Target, a DUF3303 domain-containing protein from Chloroflexota: MVTMAIERLEWLKWQLAQGWRVESPVIERTLYYSLPGQESTFEFILRHEQGCQVVAIPDCPELHTFIKAHALAVASA

Starting design, an 83-residue minibinder: SKREAIFLNILLALARIKNALDFLEELDPDDPEVKRLRRAYRDFAKNAKNPDILDKVQAFEREVIAIAREKGRKARERLKRQQ

Structure prediction before any mutation:
């Protein structure tokens, strides 16, 4: 899960470099199936002139740094 | 627009399904049930721009998440017994 989270975050950063914008707020969703019991994911909606993409990224420290650096609001689902 | 909202909801459902499948594959990468679910996910993803799949993909999302919850619960119980 951690390696996948970092890979998705890097993909997200690459999309921003290509001109995509993250729609605010980012949606935090609790996973009730994860081990050891509860874990969150963060759902990012990306917008471009005529396109839309979505990525869900499992919680990790790098993701919190990213959210803060980009001043993204977080709403709980 | 309503069509754009439908497309967004399909993409969100697919993202949630993908997360649940990644979890299930981490638990048991050889589980035939999980392999079938991954194939179904790929078929939905190929058809993601078709607004008519919204209800079906959301039903599939509920199914996969329910399976993930049950298999996750069993895995947690196994870990507790091994402690």
């Amino acid at each position: 899960m951690v390696t996948m989270a970092i890979e998705r975050l890097e993909w997200l950063k690459w999309q921003l470099a290509q001109g995509w914008r993250v729609e605010s707020p980012v949606i935090e969703r609790t996973l009730y199936y994860s081990l050891p019991g509860q874990e969150s994911t963060f759902e990012f909606i990306l917008r471009h002139e005529q396109g839309c993409q979505v990525v869900a990224i499992p919680d990790c420290p790098e993701l919190h740094t990213f959210i803060k650096a980009h001043a993204l609001a977080v709403a709980s689902a | 627009s309503k069509r754009e909202a439908i497309f967004l909801n399909i993409l969100l459902a697919l993202a949630r399904i993908k997360n649940a499948l990644d979890f299930l594959e981490e638990l048991d990468p050889d589980d035939p049930e999980v392999k079938r679910l991954r194939r179904a996910y790929r078929d939905f993803a190929k058809n993601a721009k078709n607004p008519d799949i919204l209800d079906k993909v959301q039903a599939f999302e509920r199914e996969v998440i329910a399976i993930a919850r049950e298999k996750g619960r069993k895995a947690r119980e196994r870990l507790k017994r091994q402690q």

The target site combined a strand surface, carrying nonpolar Ile45, Cys52 and Val54 alongside charged Arg29 and Glu43, with a helix bearing Met4 and Arg8 and a loop from Tyr32 to Gly37. The binder's first helix reached all three regions, while its third helix met the loop. All structures and outcomes here were computed, and no binder was made or measured.

Each candidate was built on the current lead, initially the starting design. Mutations always refer to the binder.

## Candidate 1: position 65

Isoleucine 65, in the third helix and without a steady target contact, was mutated to glutamine. Once this was introduced, the predicted interaction stayed about the same, and the lead was kept. Gln65 only grazed target Tyr33, probably too lightly to matter.

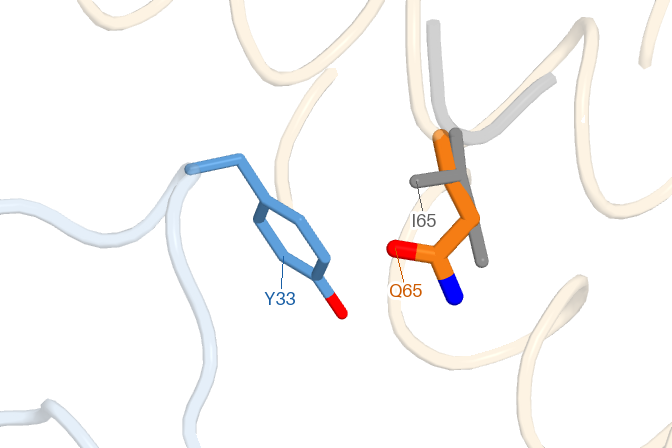
Isoleucine 65 to glutamine beside target Tyr33, with the old side chain gray, the new one orange and the target blue. Dashes in these pictures mark polar contacts in a single prediction; some don't hold up in repeat predictions, and the text doesn't count them.

## Candidate 2: position 68

Alanine 68, resting against target Tyr33 from the third helix, became isoleucine. Computationally, this candidate bound less well than the current lead and was dropped. Ile68 still met Tyr33, but binder Ala20 lost its backbone hydrogen bond to that residue, suggesting that the added bulk disturbed the fit.

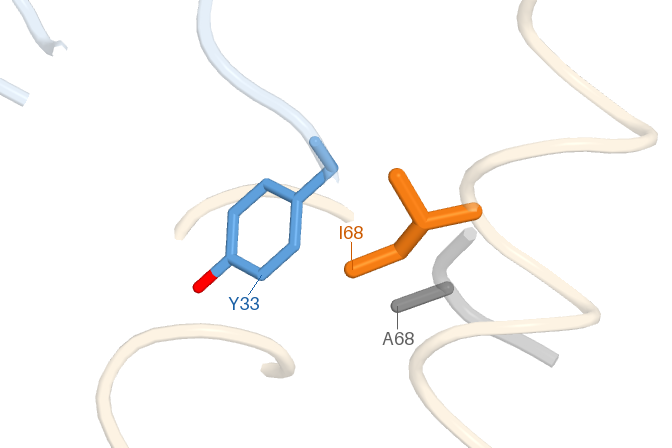
Alanine 68 to isoleucine, with target Tyr33.

## Candidate 3: positions 12 and 76

Leucine 12 to methionine was paired with arginine 76 to glutamine. In the first helix, Leu12 had touched target Glu43 and Val54. In the third, Arg76 had hydrogen-bonded to the target backbone at Tyr33 and Ser34 and lain along Leu35, Pro36 and Gly37.

With both mutations, affinity was expected to fall, and neither was kept. Met12 retained only Val54, while Gln76 just brushed Ser34 and Pro36. Glutamine may have been too short to grip the loop, though either mutation could have been responsible.

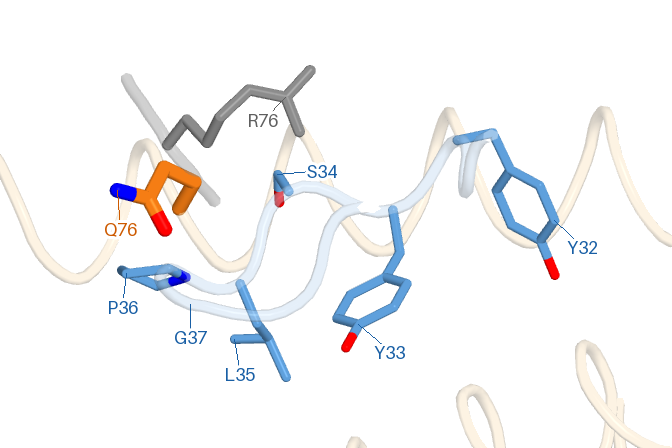
Arginine 76 to glutamine, with target residues Tyr32 through Gly37.

## Candidate 4: position 11

Leucine 11, a first-helix residue seated on target Cys52 and Val54, became phenylalanine. The modelled effect was a looser hold, so leucine stayed. Phe11 reached the same partners, suggesting that its rigid ring suited this patch less well.

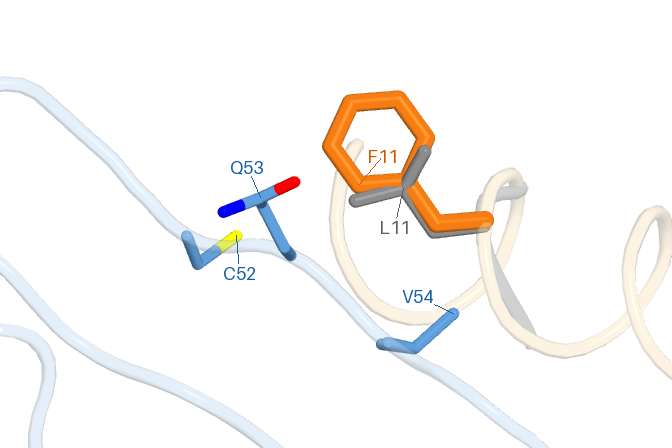
Leucine 11 to phenylalanine, with target Cys52, Gln53 and Val54.

## Candidate 5: positions 8 and 20

Leucine 8 to tyrosine and alanine 20 to methionine both altered the first helix. Leu8 had contacted target Ile45, and Ala20 had met target Tyr33 through packing and a backbone hydrogen bond. This variant was predicted to bind far less tightly than the current lead and was discarded.

Tyr8 left Ile45 for target Cys52 and Arg47, hydrogen-bonding to the latter, while Met20 touched Tyr33 without the backbone bond. Either larger side chain could have spoiled a close fit.

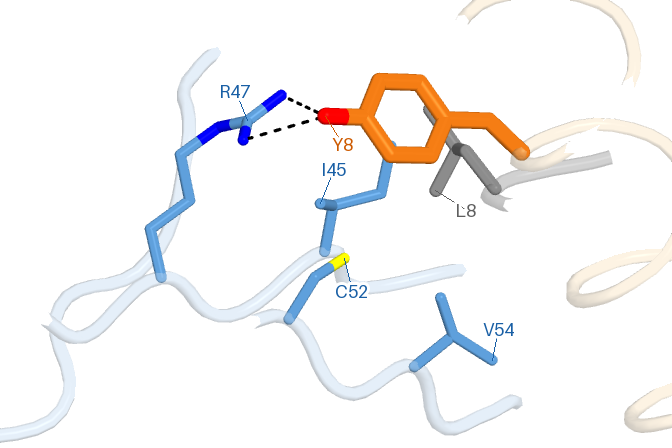
Leucine 8 to tyrosine, with target Ile45, Arg47, Cys52 and Val54.

## Candidate 6: position 26

Glutamate 26, which touched target Met1 from the first helix, became lysine. So edited, the binder was expected to bind about as strongly, and the lead stood. Lys26 found no lasting partner, implying that the original contact contributed little.

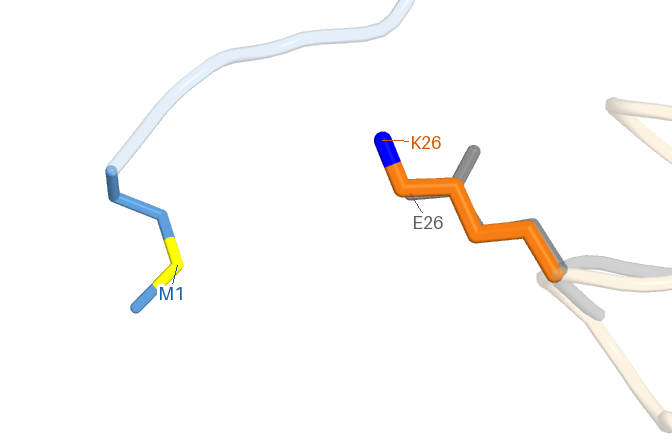
Glutamate 26 to lysine, with target Met1.

## Candidate 7: position 49

Lysine 49 to proline changed a binder loop residue with no stable target contact. With proline in place, the computed interaction was essentially unaltered, and the mutation was left behind. Pro49 also stayed off the target, which probably explained the tolerance.

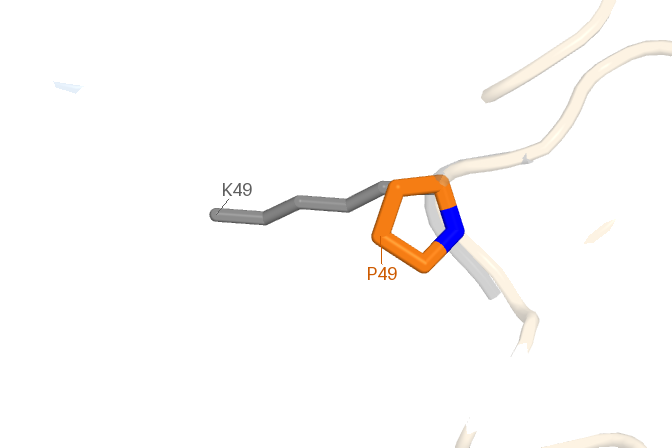
Lysine 49 to proline, with no target residue close enough to draw.

## Candidate 8: position 11

Leucine 11, on target Cys52 and Val54, was mutated to valine. In the model, this candidate bound far less well than the current lead and was rejected. The shorter Val11 kept Val54 but lost Cys52. Together with the phenylalanine result, this suggested that the patch needed leucine's reach and shape as well as its hydrophobicity.

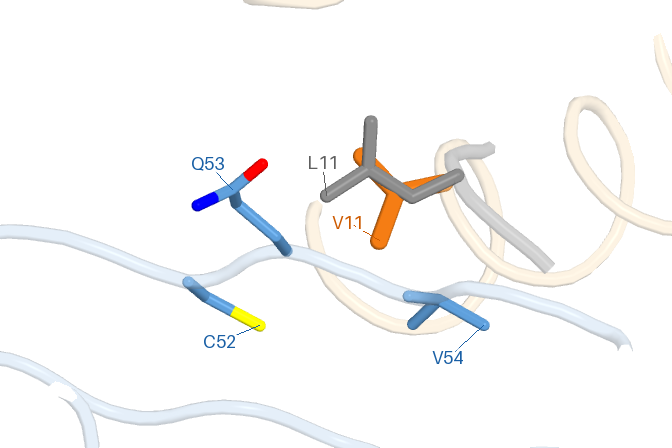
Leucine 11 to valine, with target Cys52, Gln53 and Val54.

## Candidate 9: position 18

Lysine 18, whose positive charge sat near target Arg8, became aspartate. Predicted affinity stayed roughly level, so this first-helix mutation was not adopted. Asp18 formed a salt bridge with Arg8, while binder Phe23, Ala75 and Arg76 lost contacts with the target loop. Those losses may have offset the bridge, although similar ones accompanied other neutral mutations.

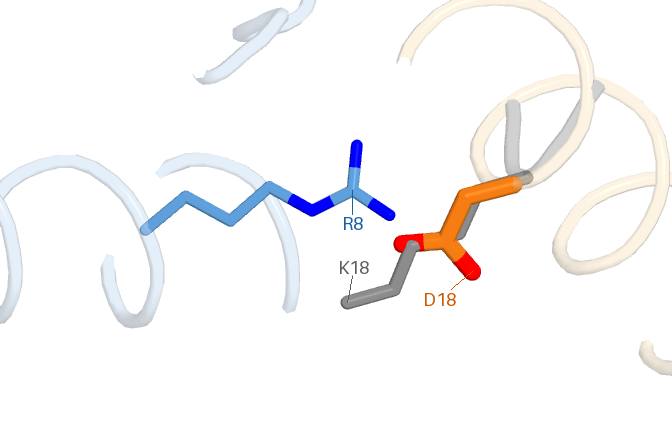
Lysine 18 to aspartate, with target Arg8.

## Candidate 10: position 12

Leucine 12, lying against target Glu43 and Val54, became arginine. The computed hold was neither clearly tighter nor looser, and leucine remained. Arg12 kept Val54 and formed a salt bridge with Glu43, but also approached target Arg29. Attraction and repulsion plausibly cancelled.

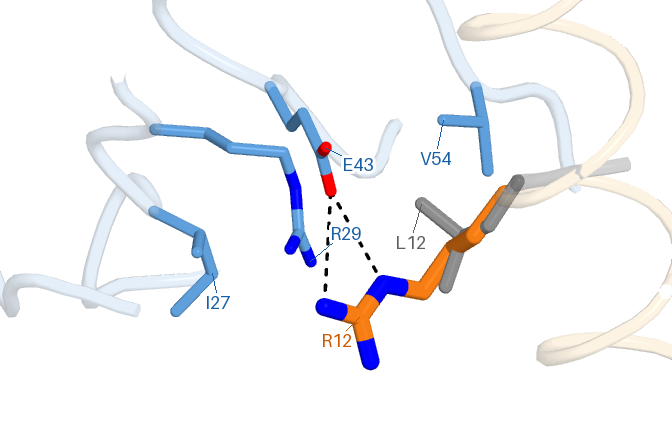
Leucine 12 to arginine, with target Ile27, Arg29, Glu43 and Val54.

## Candidate 11: positions 19 and 26

Asparagine 19 to leucine came with glutamate 26 to methionine, both in the first helix. Asn19 had hydrogen-bonded to target Arg8, and Glu26 had touched target Met1. The variant was predicted to bind more tightly and became the current lead.

Leu19 settled among target Met4, Leu31, Thr41 and Pro58, and Met26 reached target Leu35. Covering this largely nonpolar surface probably outweighed the lost hydrogen bond, but neither mutation was examined alone.

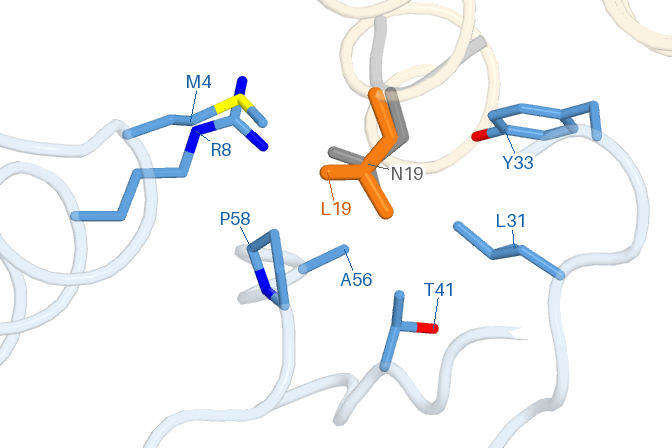
Asparagine 19 to leucine, with target Met4, Arg8, Leu31, Tyr33, Thr41, Ala56 and Pro58.

## Candidate 12: position 60

Phenylalanine 60, a third-helix residue without a consistent target partner, became leucine. With this mutation the binder was expected to bind about as strongly, and the lead was unchanged. Leu60 likewise lay outside the interface, which apparently tolerated the smaller residue.

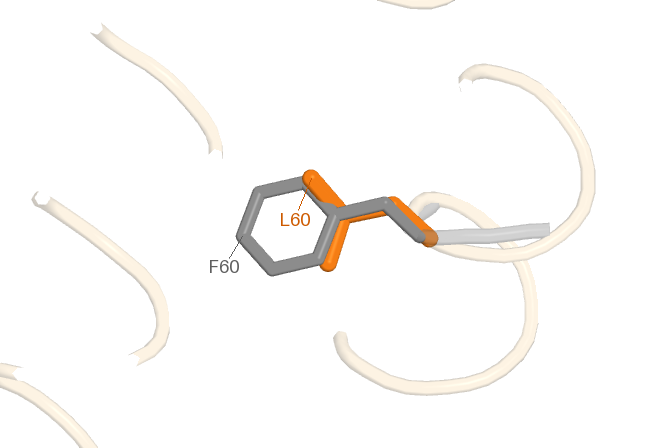
Phenylalanine 60 to leucine, with no target residue near enough to show.

## Candidate 13: positions 22 and 69

Aspartate 22 to tyrosine was combined with arginine 69 to leucine. From the first helix, Asp22 had contacted target Met4 and formed a salt bridge with target Arg8. From the third, Arg69 had leaned on target Tyr32 and Tyr33.

Once both were introduced, the predicted interaction weakened sharply, and the pair was discarded. The binder could not be placed reliably, so its new contacts were unknown. Replacing the salt-bridging aspartate with a bulky ring was one plausible cause, inseparable here from the change at 69.

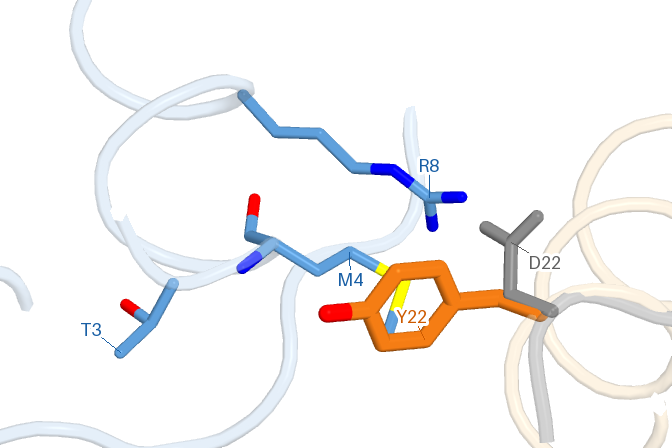
Aspartate 22 to tyrosine, with the variant laid onto the earlier design's pose beside target Thr3, Met4 and Arg8.

## Candidate 14: positions 68 and 76

Alanine 68 and arginine 76 were both mutated to tyrosine. Ala68 had touched target Tyr33, while Arg76 had hydrogen-bonded to the target's Ser34 backbone and rested on Leu35 and Gly37. Computationally, binding compared unfavorably with the current lead, which was retained.

Tyr68 kept Tyr33 and bonded to the Ser34 backbone, but Tyr76 met only target Pro36. Binder Ala20 again lost its backbone bond to Tyr33. Crowding at 68, loss of the arginine, or both may have been to blame.

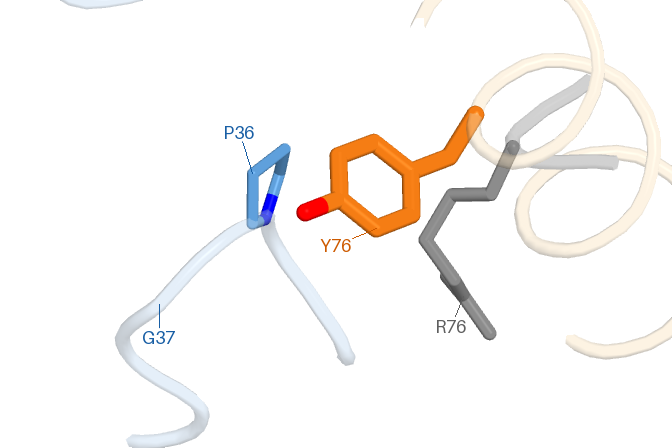
Arginine 76 to tyrosine, with the old binder laid onto the new pose beside target Pro36 and Gly37.

## Candidate 15: position 69

Arginine 69, lying against target Tyr32 and Tyr33, became glutamate. Affinity was predicted to rise, and this candidate became the current lead. Glu69 touched the same tyrosines, so the contacts did not explain the gain. Reduced positive charge on the binder may have helped.

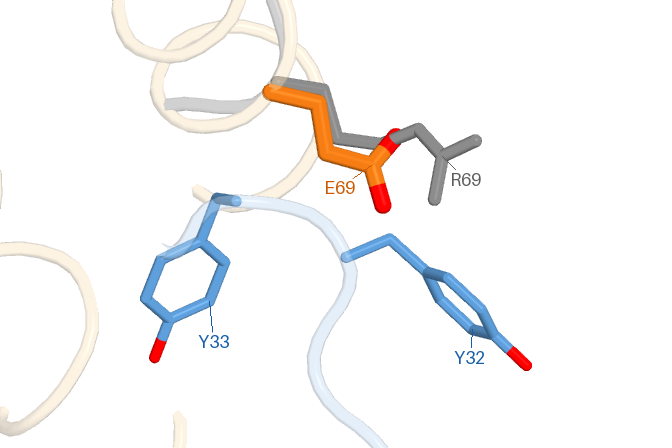
Arginine 69 to glutamate, with target Tyr32 and Tyr33.

## Candidate 16: position 18

Lysine 18, still near the like charge of target Arg8, was mutated to aspartate in a lead now carrying Leu19, Met26 and Glu69. The modelled hold tightened, and the mutation was carried forward.

Asp18 again formed a salt bridge with Arg8, and neighboring binder Leu19 gained contacts with target Arg8 and Ala56. Since the same mutation had been neutral in candidate 9, its value appeared to depend on its surroundings, perhaps on having leucine next door.

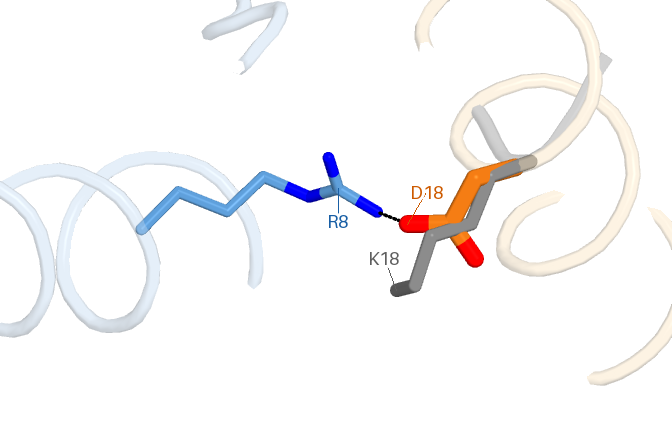
Lysine 18 to aspartate, beside target Arg8.

## Candidate 17: positions 16 and 26

Arginine 16 to lysine was paired with methionine 26 to phenylalanine. Arg16, in the first helix, had lain against target Arg29, despite their like charges, and formed a salt bridge with target Glu43. Met26 had only skimmed target Met1, Met4 and Leu35.

So edited, the binder was expected to bind less strongly, and neither mutation was kept. Phe26 contacted Leu35, while Lys16 lost the packing and salt bridge yet remained near Arg29. That uncompensated repulsion was a likely cost, though the mutations were not separated.

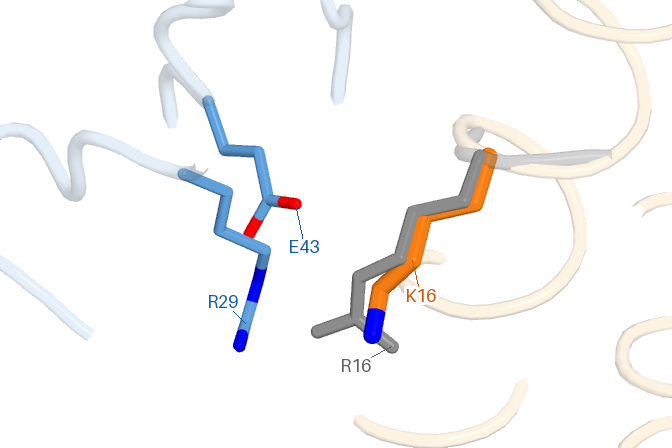
Arginine 16 to lysine, with target Arg29 and Glu43.

## The resulting design

The best design was candidate 16: SKREAIFLNILLALARIDLALDFLEMLDPDDPEVKRLRRAYRDFAKNAKNPDILDKVQAFEREVIAIAEEKGRKARERLKRQQ

It carried asparagine 19 to leucine, glutamate 26 to methionine, arginine 69 to glutamate and lysine 18 to aspartate. Its predicted binding was far better than the starting design's, with a confidently modelled interface.

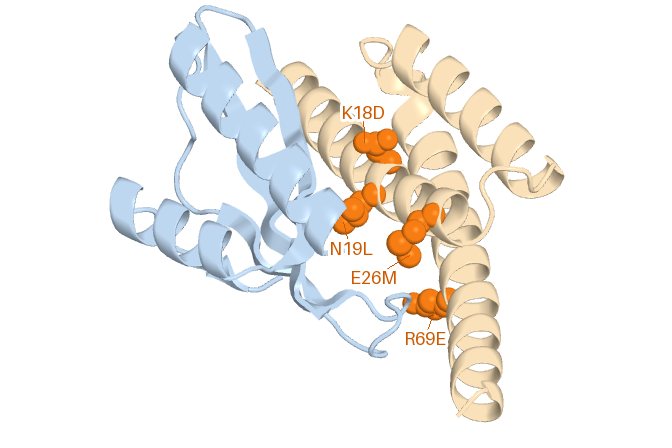
The whole final complex, with the target pale blue, the binder pale orange and side chains that differ from the start as orange spheres.

Along the target's strands, the predictions favored leucine at binder position 11 over both valine and phenylalanine, supported by binder Leu8, Leu12 and Ala15, with Arg16 bridging to target Glu43. Around target Arg8, they favored aspartates at binder positions 18 and 22 and nonpolar Leu19, whose gain came jointly with Met26.

At the target loop, they favored small binder residues at 20 and 68, glutamate at 69 and a long, hydrogen-bonding arginine at 76, with aromatic Phe23 retained throughout. They argued against added bulk near target Tyr33 and, on the weaker evidence of paired mutations, against replacing binder Leu8, Arg16, Asp22 or Arg76.